# Fitting a nanobody to the helices of an Hpt domain

The site on this Hpt domain-containing protein from Victivallis posed a mixed chemical problem. Its helices displayed phenylalanine, leucine and methionine beside carboxylates and amides, so a binder had to cover greasy surface without stranding polar groups away from water.

Target sequence: MKEMIVAYIRDNMGLDEEFAGELIDDYRSTITEYIGKAHAAIEASDAAEMRRIGHTIKGFSANIGAEPVRVLGLKLQEAGEAGDVAAGSGLVEEIEGAISAL

Starting nanobody (VHH) sequence: EVQLQESGGGLVQAGGSLRLSCAASGSLSSRSIMGWYRQAPGKQREVVAVILLSGRIVYVDSVKGRFTISRDNAKNTVYLQMNSLKPEDTAVYYCNVKDSDTGRLGEWGKGTLVTVSS

Folding the sequences together gives this model.
């Protein structure tokens, strides 16, 4: 995933690899914060908050070209729209795994 | 889709200052990467300053300490304060904001020309 993000940042933003490192570090920290919020929303059975968090993760991921996480964020948003909080735990775990590889 | 219009460019002597404005047609998202870019004659468009997803700001080295990017969400406006201008800062300046859903940069506007005379 990291190489895909670097290529996206270079090709779509015109930024070099050093600048891309700043964006990736910022992205990793930001998604980690939202992973925590997602866990809290799931614990509280708050489907509306889970939907909002899914939408946010999707948007952050689209901004830097993190397509695998964008798809997971969309699925989390859709699960929240459906009121399916139970589906959220597995999705958040997948997002954590993807972020840990950055 | 957010439409953007740049203004505030002009002719200025080296050492002078300018403030550029970027007016957005819709609400600016606090969760989108936004920034200022520039294109000098015969060169590719390059980043100048970017507000990151967290709100942190990154500048290209050549403008650090001289340029300041900011935004006013109530006015849907992004600014670039340019101080201690140099002839090499001469370029057409553009703002852009990434779409919060697709992550793609918006349509480039006409930009605003900054000419710094020696």
């Amino acid at each position: 995933m990291k190489e895909m993000i670097v290529a996206y940042i270079r090709d779509n933003m015109g930024l070099d690899e050093e600048f891309a490192g700043e964006l990736i570090d910022d992205y990793r920290s930001t998604i980690t914060e939202y992973i925590g919020k997602a866990h809290a929303a799931i614990e509280a059975s708050d489907a509306a908050e889970m939907r909002r968090i899914g939408h946010t993760i999707k948007g952050f991921s689209a901004n830097i070209g993190a397509e695998p996480v964008r798809v997971l964020g969309l699925k989390l948003q859709e699960a929240g729209e459906a009121g399916d909080v139970a589906a959220g735990s597995g999705l958040v775990e997948e997002i954590e795994g993807a972020i840990s590889a950055l | 889709e957010v439409q953007l219009q740049e203004s505030g460019g002009g002719l200025v002597q080296a050492g002078g200052s300018l403030r550029l404005s970027c007016a957005a047609s819709g609400s600016l998202s606090s969760r989108s990467i936004m920034g200022w870019y520039r294109q000098a004659p015969g060169k590719q468009r390059e980043v100048v300053a970017v507000i990151l997803l967290s709100g942190r700001i990154v500048y290209v080295d050549s403008v650090k300490g001289r340029f300041t990017i900011s935004r006013d969400n109530a006015k849907n406006t992004v600014y670039l304060q340019m101080n201690s201008l140099k002839p090499e800062d001469t370029a057409v300046y553009y703002c852009n904001v990434k779409d919060s859903d697709t992550g793609r940069l918006g349509e480039w506007g006409k930009g605003t020309l900054v000419t710094v005379s020696s």

Every structure and binding outcome here was computed, and none was measured. In each round, a script applied substitutions to the working design, the best binder so far. Numbering runs sequentially along each chain, without an antibody scheme, and residues belong to the binder unless marked as the target's.

## Round 1: R56H and G103N

R56 in CDR2 grazed target E22 and D26, while G103 in CDR3 made a backbone hydrogen bond to target Y8. The variant was predicted to bind less tightly than the working design and was dropped. It had no reliable pose, leaving the cause open, though asparagine may have restricted a backbone that needed glycine's freedom.

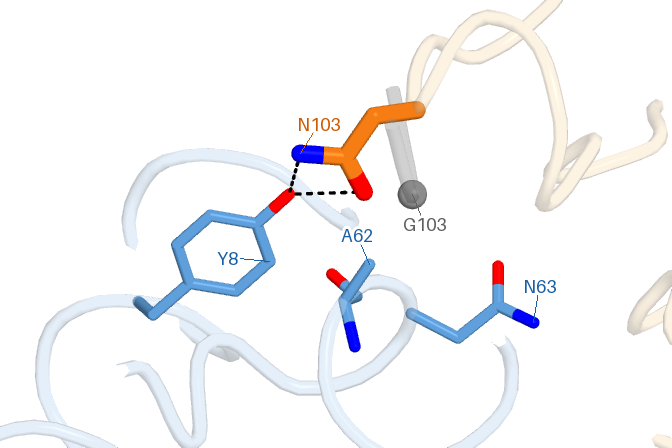
G103N is shown with the old residue in gray, the new side chain in orange, and target Y8, A62 and N63 in blue. Throughout, dashed lines are the polar contacts of just the one model drawn; the discussion ignores those that don't recur across predictions.

## Round 2: L53I and K98R

L53 in CDR2 lay against target F60 and N63, its backbone hydrogen-bonded to target D26. K98 in CDR3 touched target M13 and N63 and bonded to the latter's backbone. The pair yielded a binder with a weaker predicted grip and was discarded.

R98 added a hydrogen bond to the backbone of target N12, but I53 lost target N63. A backbone bond to that asparagine appeared at R31 and vanished at I33, and R31 lost its bond to target Y34. Either substitution could have unsettled this polar network.

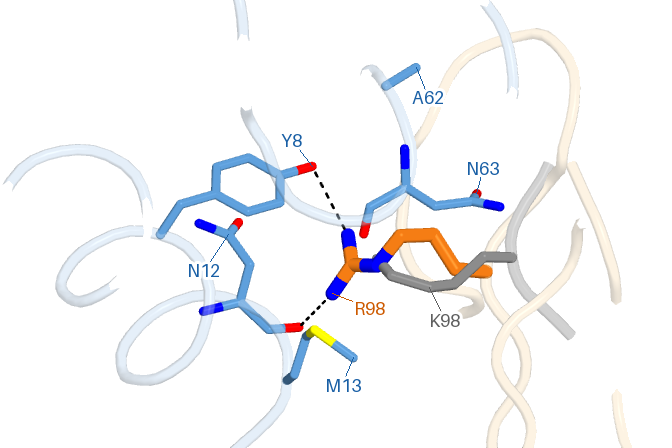
K98R is shown with target Y8, N12, M13 and N63.

## Round 3: S54N and R56H

S54 in CDR2 hydrogen-bonded to target D26 through both backbone and side chain, while R56 brushed target E22 and D26. With these substitutions, engagement was expected to be severely impaired, and neither was kept. No dependable pose emerged, but asparagine plausibly could not reproduce the short reach of serine's hydroxyl to the carboxylate.

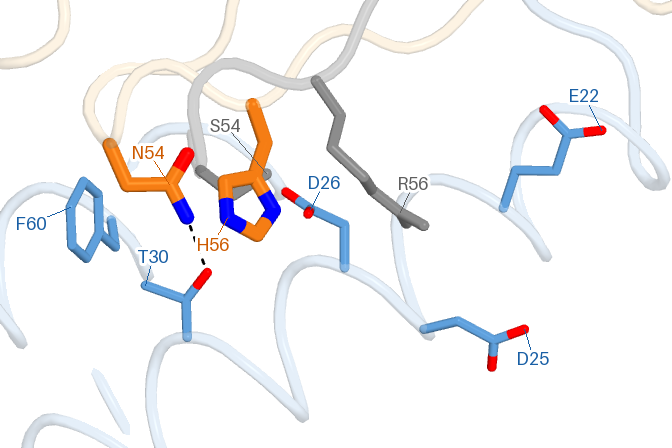
S54N and R56H are shown with target E22, D25, D26, T30 and F60.

## Round 4: R31S and I33N

In CDR1, R31 rested on target T56 and F60 and hydrogen-bonded to target Y34. I33 touched target M13 and N63, bonding to the latter through its backbone. Modelled binding was less tight, so the working design stood. The pose was uncertain, though both substitutions removed hydrocarbon that had probably helped cover the target.

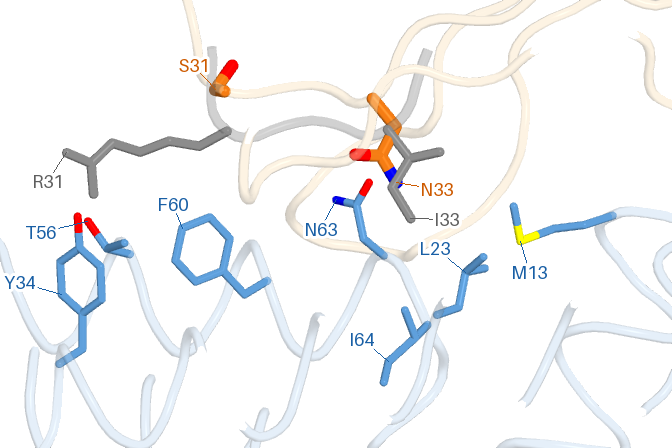
R31S and I33N are laid onto the earlier design's pose, near target M13, Y34, T56, F60 and N63.

## Round 5: S54K and D101L

S54 held target D26, and D101 in CDR3 formed a salt bridge with target K58. The resulting binder was predicted to grip far less firmly and was set aside. It could not be placed with confidence. Losing the serine hydroxyl, the salt bridge or both might explain the drop.

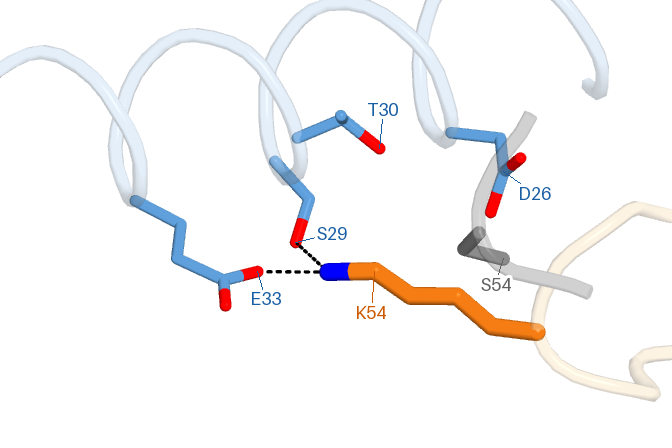
S54K is shown with target D26, S29, T30 and E33.

## Round 6: S30N and S100G

S30 in CDR1 had no persistent target contact, and S100 in CDR3 only skimmed target G59 and N63. With this pair, predicted engagement was enhanced, and the variant became the working design.

N30 and G100 contacted no more than the serines had. Elsewhere, D101 gained a hydrogen bond to target H55, while R31 lost its bond to target Y34. Glycine may have let CDR3 settle differently, but the round did not separate the two substitutions.

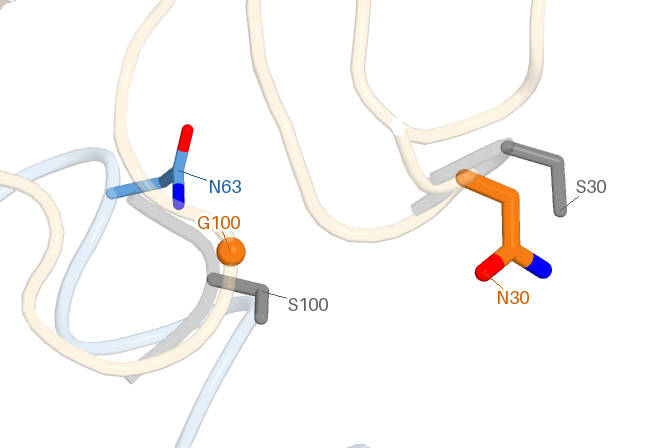
S100G and S30N are shown with target N63.

## Round 7: I57T and V58I

In CDR2, I57 made no lasting target contact, while V58 leaned on target F19 and E22. The variant was predicted to bind far more tightly, and both substitutions were carried forward.

T57 still lacked a steady partner, and I58 kept valine's neighbours. Isoleucine's extra carbon may have filled space against the phenylalanine ring, although the contacts did not explain so large a gain or exclude a contribution from T57.

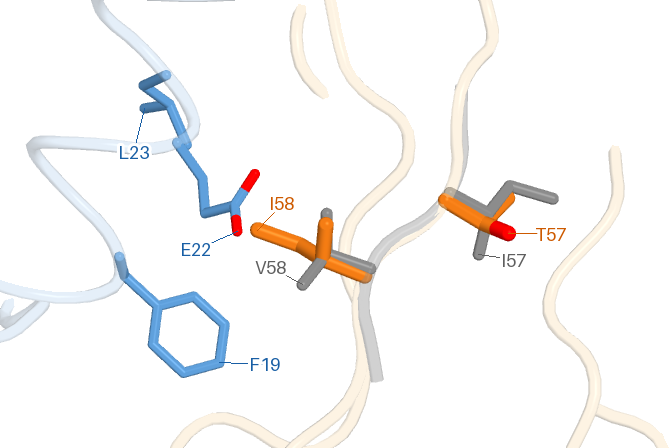
V58I and I57T are shown with target F19, E22 and L23.

## Round 8: R31N and Y59N

R31 now lay across target T56, G59 and F60, with a backbone hydrogen bond to target N63. Y59 in CDR2 grazed target F19. These substitutions gave a much weaker computed grip and were rejected.

N31 lost target T56, while N59 remained marginal. V60 picked up target F19, but I33 lost its backbone bond to target N63, L52 its contact with target L23, and R56 a salt bridge it had by then formed with target E22. Such scattered losses suggested a shift across both loops.

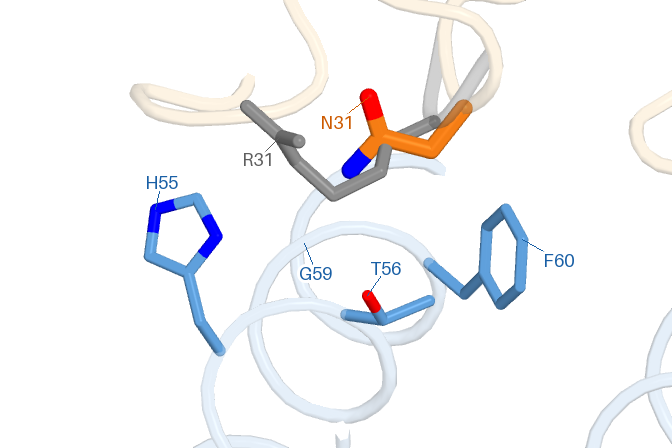
R31N is shown with target H55, T56, G59 and F60.

## Round 9: R31N and L53I

R31 spanned target T56, G59 and F60, while L53 nestled among target Y27, F60 and N63. Engagement was expected to suffer greatly with this pair, so the working design remained.

N31 again missed target T56, and I53 exchanged target N63 for target T30. The backbone bonds from I33 and D99 to target N63 disappeared, as did the bond from D101 to target H55. Shorter reach at 31, or branching nearer the backbone at 53, may have displaced the loops.

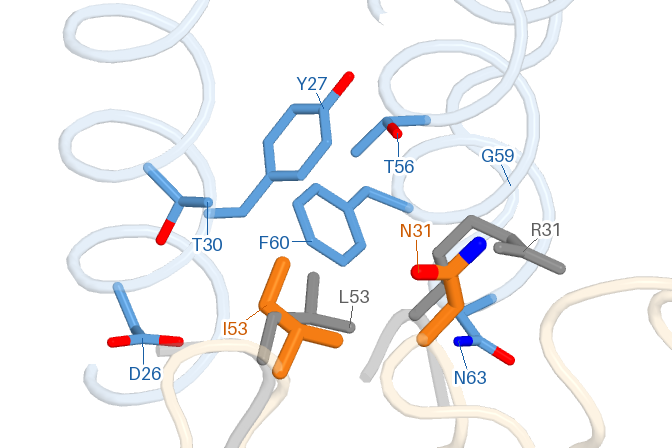
L53I and R31N are shown with target Y27, T30, T56, F60 and N63.

## Round 10: I58V and K98W

I58 touched target F19 and E22. K98 hydrogen-bonded to target Y8 and N12 while lying along target M13 and N63. The variant was modelled as binding less tightly and was dropped.

V58 retained the same partners. W98 touched target M13 and bonded to the backbone of target N12, but lost target Y8 and N63. Although Y37 gained a bond to the backbone of target M13, I33 and G103 lost their backbone bonds. A rigid indole probably replaced lysine's flexible chain poorly, and the smaller valine may also have contributed.

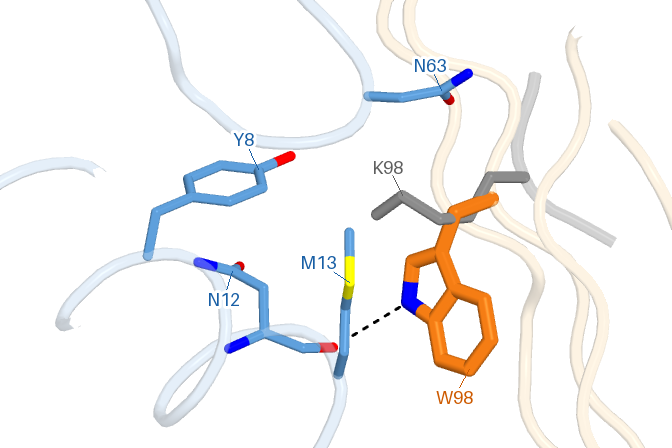
K98W is shown with target Y8, N12, M13 and N63.

## Round 11: I58V and G100S

I58 sat against target F19 and E22, and G100 lightly touched target G59 and N63. Restoring the starting residues loosened the predicted grip, so I58 and G100 stayed.

Both positions kept their partners, though R31 lost contact with target G59. Because N30 and T57 were still present, the result implied that I58, G100 or both were useful in their own right.

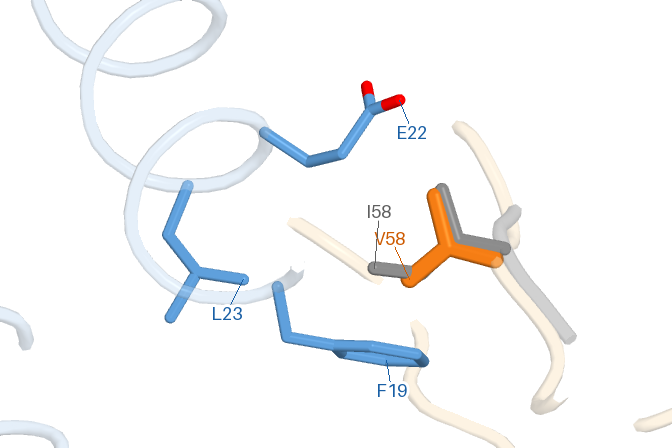
I58V is shown with target F19, E22 and L23.

## Round 12: R31I and L53Y

R31 covered target T56, G59 and F60, while L53 touched target Y27, F60 and N63 and bonded through its backbone to target D26. With these replacements, computed engagement was greatly impaired, and neither was retained.

I31 lost target T56, and Y53 touched only target T30 and F60. Positions 53 and 54 lost their backbone bonds to target D26, and I33 and D99 lost theirs to target N63. The bulky ring may have pushed CDR2 out of register.

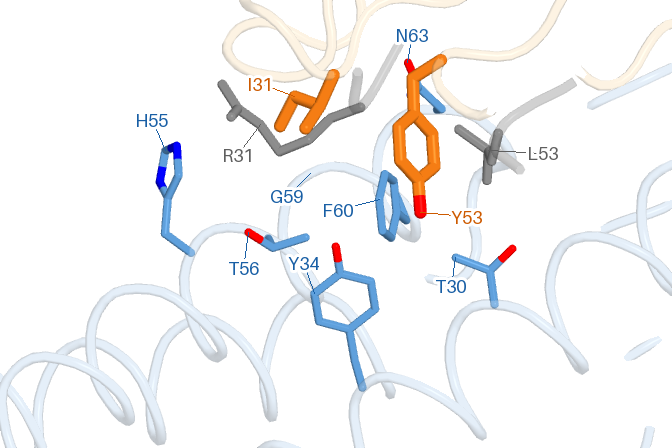
R31I and L53Y are shown with target T30, T56, G59, F60 and N63.

## Round 13: S32E and L53R

S32 in CDR1 just reached target N63, and L53 sat against target Y27, F60 and N63. The variant was expected to bind far less tightly and was discarded. Without a trustworthy pose, one could only infer that long, charged side chains suited this partly aromatic patch poorly.

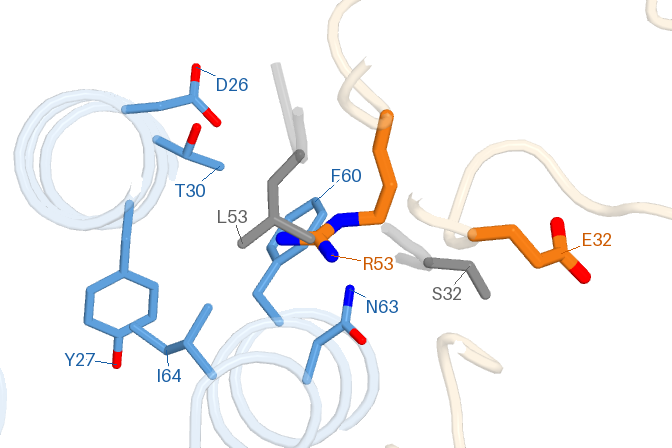
L53R and S32E are shown with target D26, Y27, F60 and N63.

## Round 14: R31K and L53M

R31 and L53 shared target F60, with the arginine also reaching target T56 and the leucine target N63. These chemically conservative substitutions yielded a much weaker predicted grip and were not kept.

K31 lost target T56, and M53 lost target N63, as did the backbone bonds from I33 and D99. The salt bridge from R56 to target D26 also broke. Preserving charge and hydrophobicity was apparently insufficient when shape changed.

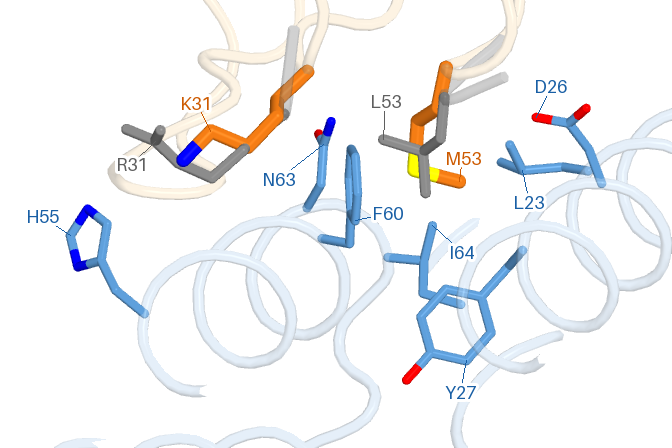
L53M and R31K are shown with target D26, Y27, H55, F60 and N63.

## Round 15: S32R and T102G

S32 brushed target N63, and T102 in CDR3 brushed target A62. Engagement was predicted to fall sharply with this pair, leaving the working design unchanged.

Neither new residue held a steady contact. Y37 gained a bond to the backbone of target M13, but R31 lost target T56 and G59 and its backbone bond to target N63. A large residue at 32 may have dislodged its neighbour, though glycine could also have loosened CDR3.

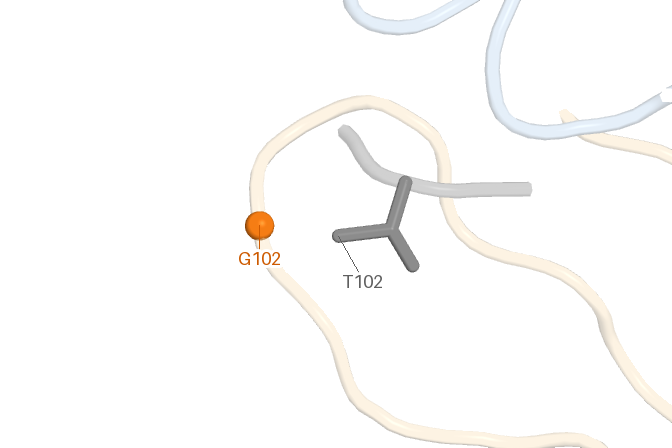
T102G is shown with the old binder laid onto the new pose and no target residue near enough to draw.

## Round 16: L52P and D101E

L52 in CDR2 rested against target L23 and D26, while D101 hydrogen-bonded to target H55. Computed binding was far less tight, and the variant was rejected. No clear pose was found. Proline may have distorted the adjoining backbone that held target D26, but an effect of the longer glutamate could not be excluded.

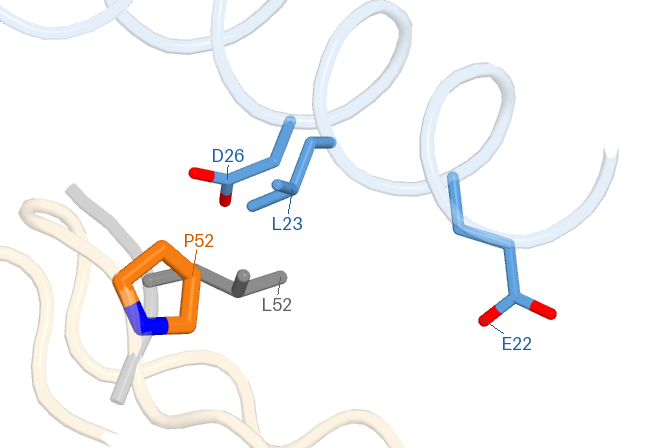
L52P is shown with target E22, L23 and D26.

## Round 17: S32T and L52Y

S32 skimmed target N63, and L52 covered target L23 and D26. The pair yielded a binder expected to grip far less firmly, and it was dropped. Its placement was unresolved, though added bulk at either position could have crowded the interface.

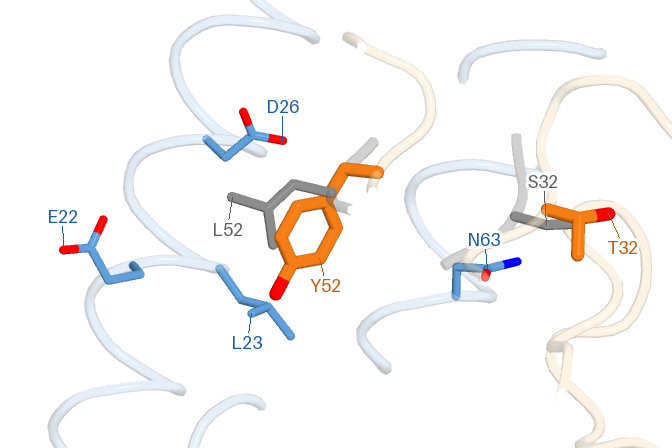
L52Y and S32T are laid onto the earlier design's pose, near target E22, L23, D26 and N63.

## The resulting design

The best design came from round 7 and carried S30N, I57T, V58I and S100G. Its interface was modelled with confidence, and it was predicted to bind far better than the start.

Final sequence: EVQLQESGGGLVQAGGSLRLSCAASGSLSNRSIMGWYRQAPGKQREVVAVILLSGRTIYVDSVKGRFTISRDNAKNTVYLQMNSLKPEDTAVYYCNVKDGDTGRLGEWGKGTLVTVSS

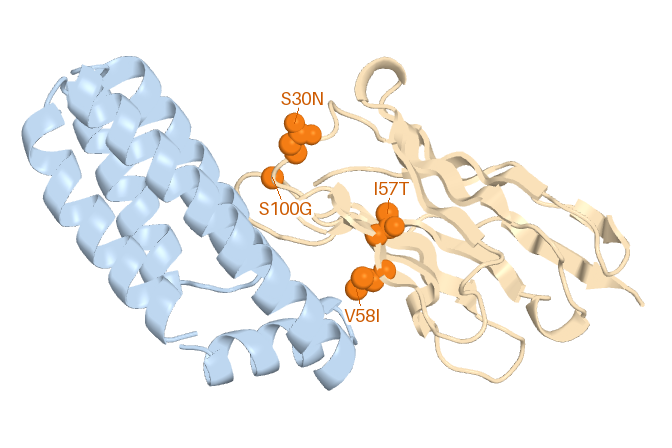
The whole complex is shown with the target in pale blue, the binder in pale orange, and side chains differing from the start as orange spheres.

## What this target wants from a binder

The predictions favored aliphatic side chains on the target's hydrophobic surface: L52 against target L23, L53 against target Y27 and F60, and I33 against target M13. Target F19 was covered by I58, V50 and the framework residue V47.

Around this surface, they favored a small hydroxyl at S54 for target D26, positive charge at R56 for target E22 and D26, and the long reach of R31 across target T56, G59 and F60. Flexible K98 bonded to target Y8 and N12, and D101 to target H55. The backbones of R31, I33 and D99 converged on target N63, and the bond from I33 was repeatedly missing in variants predicted to be weaker.

Because substitutions came in pairs, individual preferences remained inferences. On that evidence, the predictions favored keeping 32, 100 and 103 small, and avoiding shorter residues at 31, larger ones at 54 or 98, and replacement of either leucine at 52 and 53. The predicted gains came from modest changes that left this central arrangement in place.